# Substitutions in a minibinder against an antibiotic biosynthesis monooxygenase

The target is antibiotic biosynthesis monooxygenase from Oceanidesulfovibrio marinus.

Target sequence: MIVWHSLWQRRLVRAAHSHAKEHATRRPLMSNEPVIVLAMLKFKGPIPQSVLDYLPEVVAKTRAEEGCNSYVPHVPMDGEANQIYLHESWRSKEDLDIHLKTPHLQKLVEVAGPHLAADLDVTLWKSAL

Starting binder: MTEQELIDQMRSAYILYRLQLKVFGEGGGSSNPKKAKEAYKEFKKQMKKLIKKLKKLRKKKKQ

Predicted starting complex, target first:
């Protein structure tokens, strides 16, 4: 239950105008909306064992950050894995900036960097709602 | 420290800078010019240190 307000009819009626703003009078200051990161690490060949060996540590330390809502690495469903796809959610851009300065992120960059086939493909997203 | 290790550190510094630009730079979803400028200053400072070390190492190896 959203105890934020009497916006219980927010879904339909007068919400047609800008219903994205109707939820609990929250304002689109972006400080309250999660920042979604989609990141692709593409390697010159198979994912290096050094990256696979470090992955559990960087995931655990990243998920322990106060600003981290989720941090999930993925590999392709089929075929040889030459890439890692990270789906991340952060409380704010400021928390993502903090993450980029952590030793565990910097070590991931050091371990993976020599093996990358291309620049990291990293894009930021917000909810379409 | 070896020359290759210095080159690897320079690569890492560049990658980290590029990540910061994707968060705060133009086209990174929501630009923050102050944080982007701060990231550039830090990158430049780190790169300057690494370049000095590399020049020093190369000078010794030519002896």

All structures and effects on binding here are computed predictions, not measurements.

## R11H and K22L

This mutant was predicted to diminish binding relative to the starting design. In the binder's first helix, Arg11 had rested against target Gly113 and Pro114; histidine hydrogen-bonded to the Gly113 backbone and touched target Trp8. Leu22 kept the lysine's contact with target Val122 and added Leu124. However, the binder shifted, and its Phe24 and Ser30 lost contacts with target Lys93, which may have outweighed those gains.

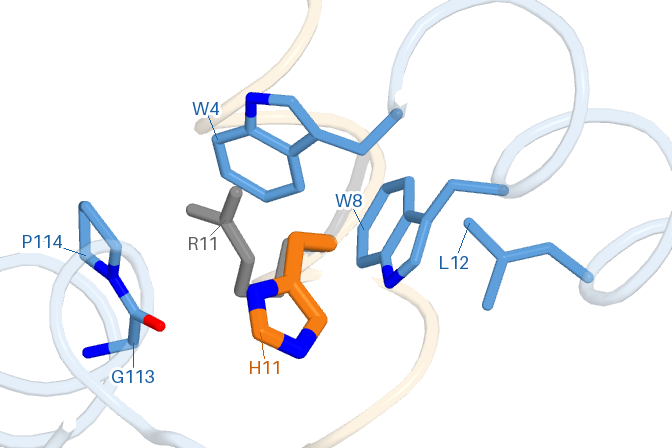
R11H near target Trp8, Gly113 and Pro114, with the old side chain gray, the new one orange and target residues blue. The close-ups each come from a single predicted structure, whose polar contacts are dashed; the description keeps to bonds found in a majority of the models.

## D8Q, V23P and F24V

Predicted binding fell sharply with these substitutions, and the mutant could not be placed reliably on the target. Binder Asp8 had only grazed target Pro114, but Val23 and Phe24, near the end of the first helix, had covered target Lys93, Leu96 and Asp97. Proline disrupts helical hydrogen bonding and valine offers less surface than phenylalanine, so either could have undermined this patch.

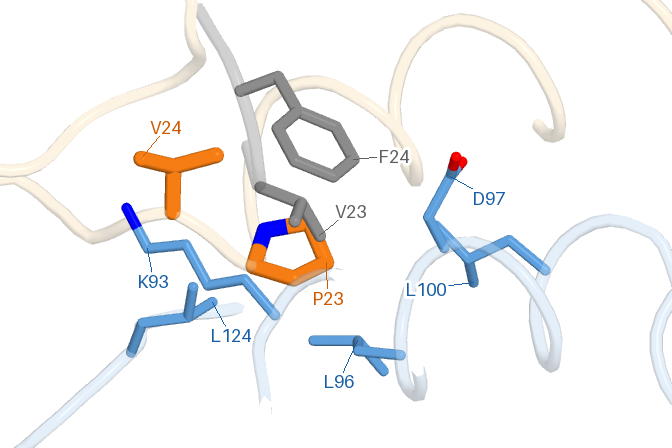
V23P and F24V laid onto the earlier pose, beside target Lys93, Leu96, Asp97 and Leu100.

## D8L and L16M

This pair was also predicted to diminish binding. Binder Leu8 lay more firmly against target Pro114 than the aspartate had, and Met16 added target Leu105 to the leucine's contacts with Gln106 and Val109. As the pose moved, binder Val23 reached target Leu100, but Val23, Phe24 and Ser30 all gave up contacts with target Lys93. Extra hydrophobic packing apparently did not make up for that.

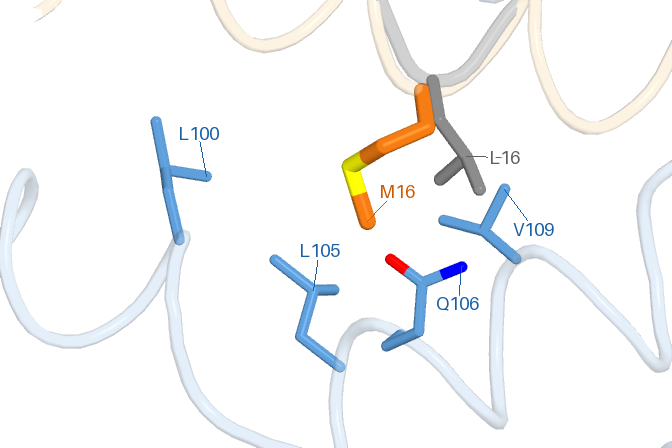
L16M among target Leu100, Leu105, Gln106 and Val109.

## L16Y and E26S

Together these were predicted to boost binding greatly, and the mutant became the running best. Binder Tyr16 kept the packing on target Gln106 and Val109, while its hydroxyl allowed hydrogen bonds to Gln106 and the target's Leu100 backbone. In the binder's loop, Glu26 had made no lasting contact, whereas Ser26 touched target Leu124 and bonded through its own backbone to target Lys93.

In the new pose, binder Arg11 also bonded to the target backbone at Gly113 and Leu116, and Ser12 at Val109. This spread of hydrogen bonds plausibly outweighed some packing lost by binder Leu19 and Val23.

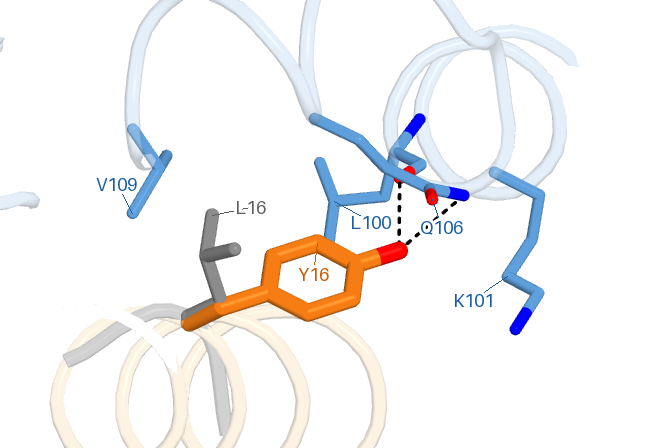
L16Y beside target Leu100, Lys101, Gln106 and Val109.

## M10F, Y17I and G28L

The prediction here was for greatly diminished binding. Binder position 10 stayed off the target, and Ile17 only brushed target Leu12 and Val13. Unlike the loop glycine it replaced, Leu28 engaged target Ala20 and His23, but neighboring binder Ser26 and Ser30 lost contacts with target Lys93, and Phe24 left target Lys101. Removing a flexible glycine may have drawn the loop out of place.

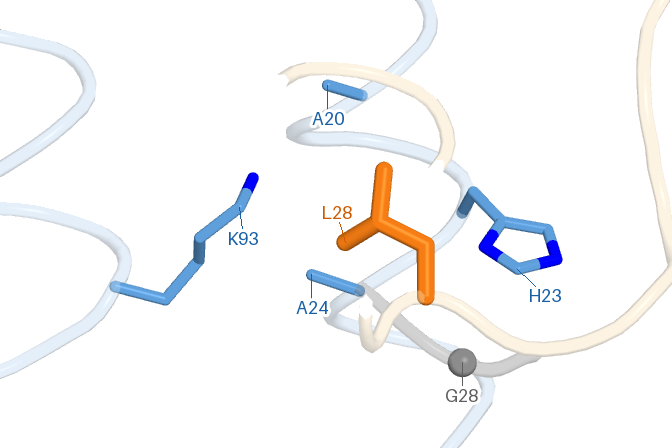
G28L with target Ala20, His23, Ala24 and Lys93.

## G25D, N32K and I51K

Predicted binding was essentially unchanged, so the running best stayed. Binder positions 25 and 51 had no stable target contact before or after, and Lys32 gave up only the asparagine's faint touch on target Asp97. Binder Lys35 gained a salt bridge to that aspartate while Ser30 stopped packing on target Lys93. Charges seemed tolerable at these peripheral positions.

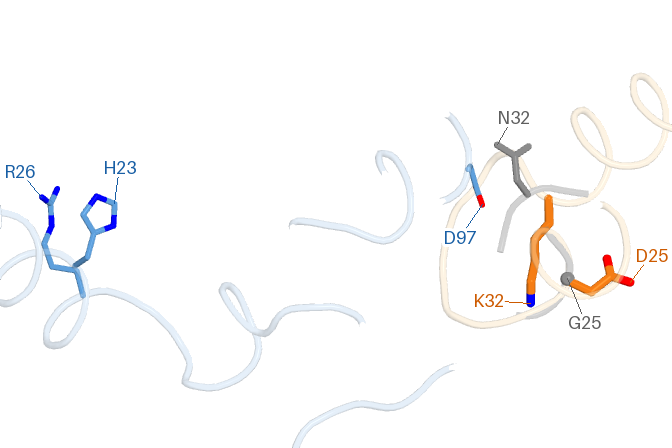
N32K and G25D with target His23, Arg26 and Asp97.

## Q20Y and V23T

These substitutions were predicted to diminish binding. Binder Gln20 had scarcely reached target Leu100 and Lys101; tyrosine packed on both and hydrogen-bonded to target Asp97. Thr23 kept the valine's packing on target Leu96 and Leu100 and added Leu124, but lost the backbone bond to target Lys93, as did binder Ser26. Those losses, or a polar hydroxyl among leucines, may have been the cost.

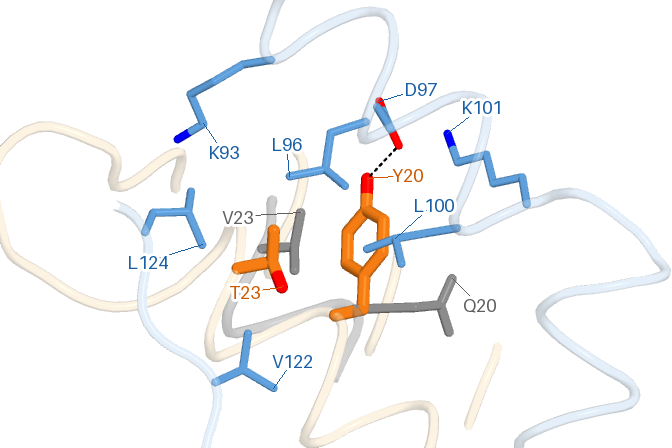
V23T and Q20Y with target Lys93, Leu96, Asp97, Leu100 and Lys101.

## Y16L, G29S and N32S

This mutant left predicted binding about level and was not carried forward. Restoring binder Leu16 removed both tyrosine hydrogen bonds but preserved the packing on target Gln106 and Val109. Binder Gln20 took over the bond to the target's Leu100 backbone, and neither new loop serine held a contact. Tyrosine thus looked dispensable here, hinting that E26S mattered in the earlier gain, though it was never tested alone.

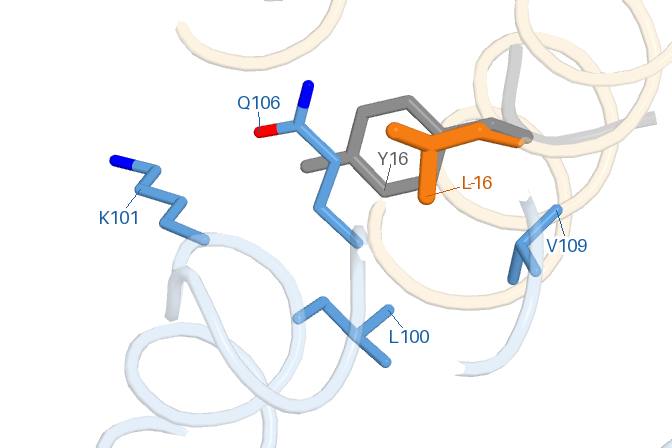
Y16L next to target Leu100, Lys101, Gln106 and Val109.

## S12W, Y14V and G29M

A large drop in binding was predicted for this trio. Binder Ser12 had hydrogen-bonded to the target backbone at Val109 and Glu110, and tryptophan merely lay against those residues. Binder Val14 stayed clear of the target and Met29, like the glycine, grazed target Pro28. The bulky indole may have displaced the helix, since binder Arg11 lost its bond to target Gly113, and Ser26 its bond to target Lys93.

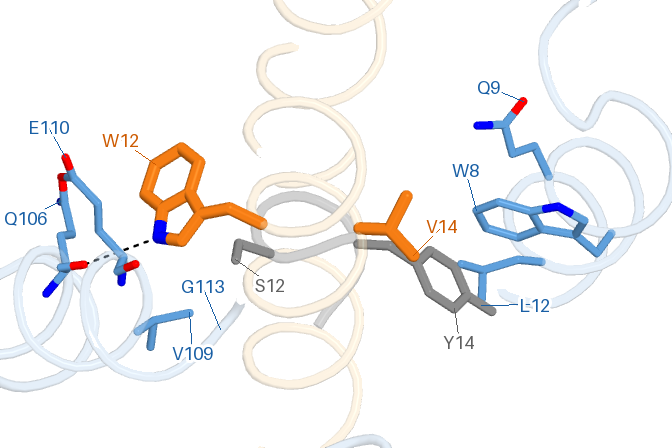
S12W and Y14V with target Trp8, Gln106, Val109, Glu110 and Gly113.

## R11E, Q20E and L21Y

This combination was predicted to diminish binding severely. Binder Glu11 lost the arginine's bonds to the target backbone at Gly113 and Leu116. Glu20 formed a salt bridge with target Lys101, but binder Glu42 lost its own bridge to that lysine. Tyr21 newly engaged target His19. An acid at 11 may be poorly suited to the backbone carbonyls at the end of a target helix, although the three effects could not be separated.

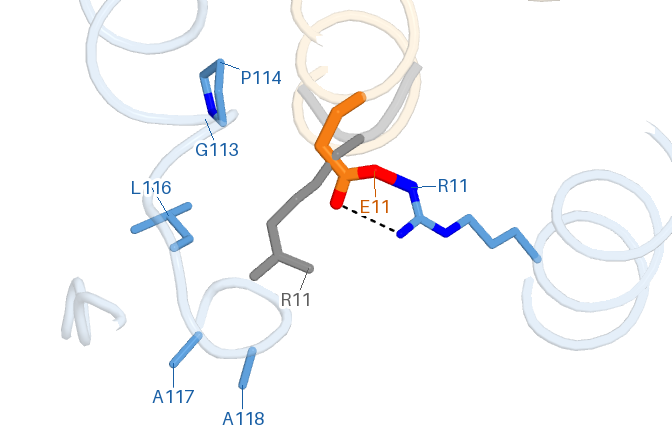
R11E near target Gly113, Pro114, Leu116 and Ala117.

## R11K, G29T and K35L

These three were predicted to boost binding, giving a new running best. Binder Lys11 made no persistent contact, giving up the arginine's hydrogen bonds but also its unfavorable closeness to target Lys44. Thr29 stayed off the target. In the second helix, binder Lys35 had hardly touched target Asp97, whereas leucine packed against both Asp97 and Lys101.

The pose shifted so that binder Leu19 packed on target Leu100 and Gln20 bonded to its backbone, while binder Tyr16 lost its bond to target Gln106. Better packing and less repulsion could both have contributed.

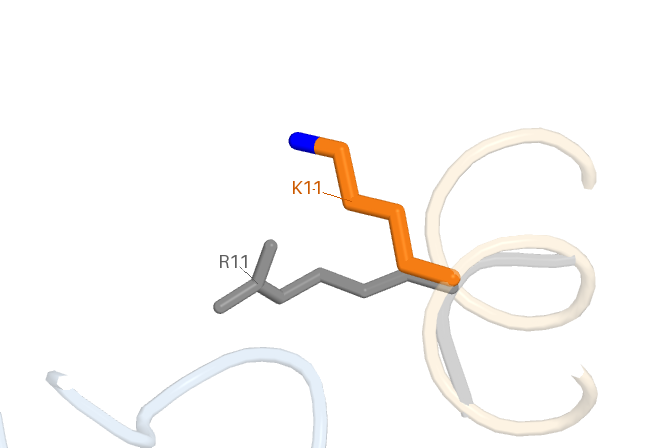
R11K, with no target residue close enough to be drawn.

## M10L and G27A

Against the new running best, this pair was predicted to diminish binding. Binder position 10 again made no contact, and Ala27 traded the glycine's glancing touch on target Leu124 for one on Lys93. Binder Ser26 lost its backbone bond to that lysine, and Ser12 its packing on target Glu110. The loop may have needed the backbone freedom of glycine.

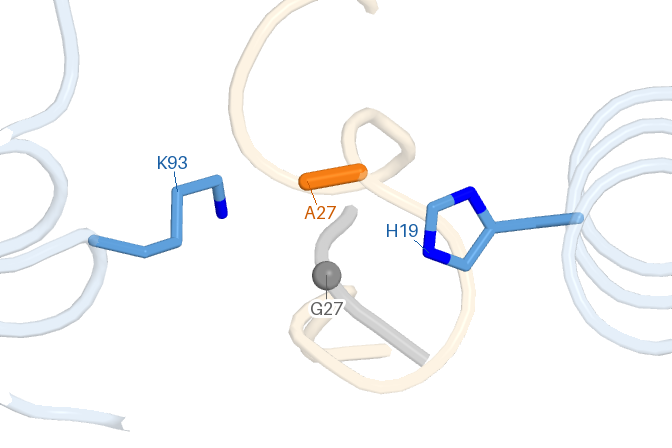
G27A with target His19 and Lys93.

## Q20L, N32S and K62N

The model predicted diminished binding for this mutant. Binder Leu20 packed on target Leu100 but could not replace the glutamine's hydrogen bond to its backbone. Binder Ser32 and Asn62 were off the interface, where their predecessors had done little or nothing. Binder Ser30 also let go of target Lys93, and Leu35 of target Lys101.

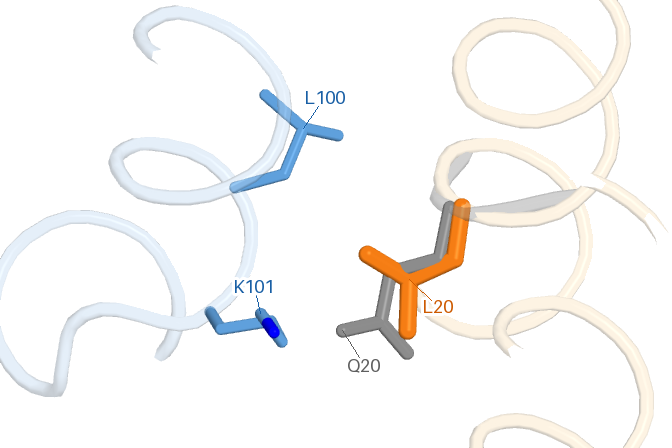
Q20L beside target Leu100 and Lys101.

## Q20L, G27A and E42D

Predicted binding declined here too. Binder Leu20 again exchanged the hydrogen bond to target Leu100 for packing, while Ala27 and Asp42 had no stable target partner. Binder Leu19 came away from target Leu100, and Lys22 and Val23 lost hydrogen bonds to target Val122 and Lys93, respectively, suggesting a more loosely seated helix.

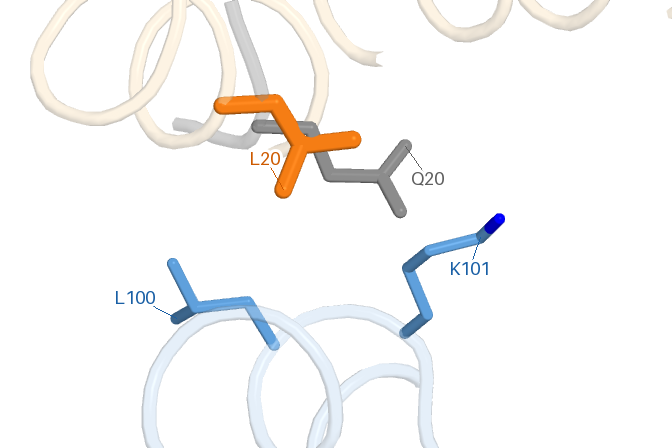
Q20L with target Leu100 and Lys101.

## M10L and Q20L

This pairing was likewise predicted to diminish binding. Binder Leu10 stayed off the target, and Leu20 touched target Trp8 and Leu100 without the glutamine's hydrogen bond. Binder Lys22 and Ser26 lost their bonds to target Val122 and Lys93. Q20L never appeared alone, but three setbacks with different partners suggested that the glutamine's amide was worth keeping.

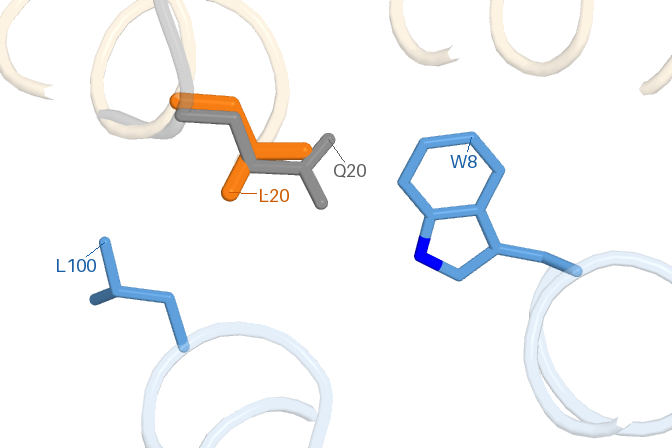
Q20L with target Trp8 and Leu100.

## Y14R and I15V

These made little difference to predicted binding, and the running best stood. Binder position 14 remained free of target contacts. The shorter Val15 kept target Val109 but no longer reached Gly113 and Leu116 as isoleucine had. Binder Lys11 settled onto target Gly113 and Ser12 regained its bond to the target's Val109 backbone, perhaps compensating.

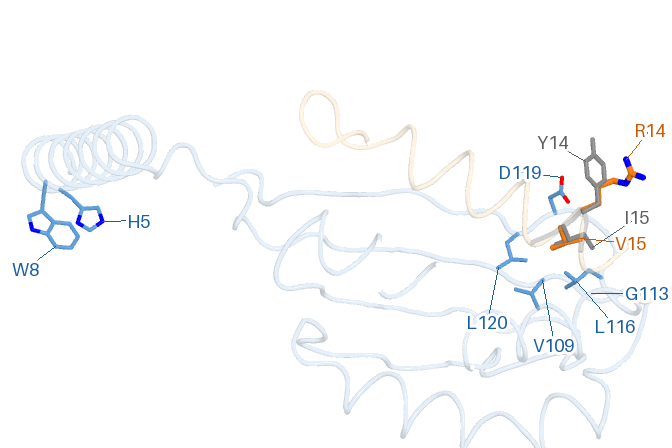
I15V and Y14R with target Val109, Gly113, Leu116 and Leu120.

## R18D and S26K

Binding was predicted to diminish with this pair. Binder Arg18 had formed a salt bridge with target Asp119, and aspartate put a like charge there instead. Lys26 preserved the serine's contacts with target Lys93 and Leu124 and added a bond to the target's Val122 backbone, which binder Lys22 vacated. The charge reversal was therefore the likelier culprit.

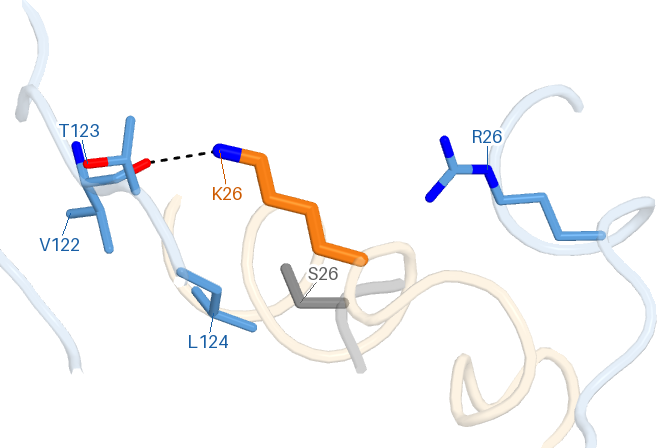
S26K with target Arg26, Val122, Thr123 and Leu124.

## The overall best design

The best design carried R11K, L16Y, E26S, G29T and K35L. Its interface was modelled confidently, and it was predicted to bind far better than the start.

Final binder: MTEQELIDQMKSAYIYYRLQLKVFGSGGTSSNPKLAKEAYKEFKKQMKKLIKKLKKLRKKKKQ

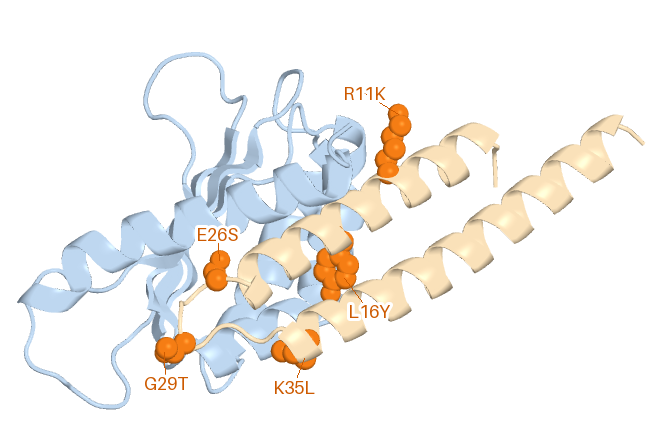
The final complex, with the target pale blue, the binder pale orange and side chains that differ from the start as orange spheres.

## What this target wants from a binder

The predictions favored a helix with hydrophobic side chains at binder positions 15, 16, 19, 23 and 24, covering target Leu96, Leu100, Val109 and Val122. Isoleucine or valine served at 15, and tyrosine or leucine at 16. Leucine at binder 35, against target Asp97 and Lys101, belonged to a favored combination.

Around that core they favored polar partners: binder Arg18 opposite target Asp119, and Ser12, Gln20 and Lys22 bonding to the target backbone. They also favored a glycine-rich loop presenting the backbones of binder Ser26 and Ser30 to target Lys93, a residue that lost contacts in many of the poorer mutants.

Since substitutions always came in groups, the cautions are inferences. The predictions argued against acids at binder 11 or 18, bulk at 12, leucine at 20, proline at 23 and replacing Gly27 or Gly28. New hydrophobic contacts seldom paid when existing hydrogen bonds were lost along the way.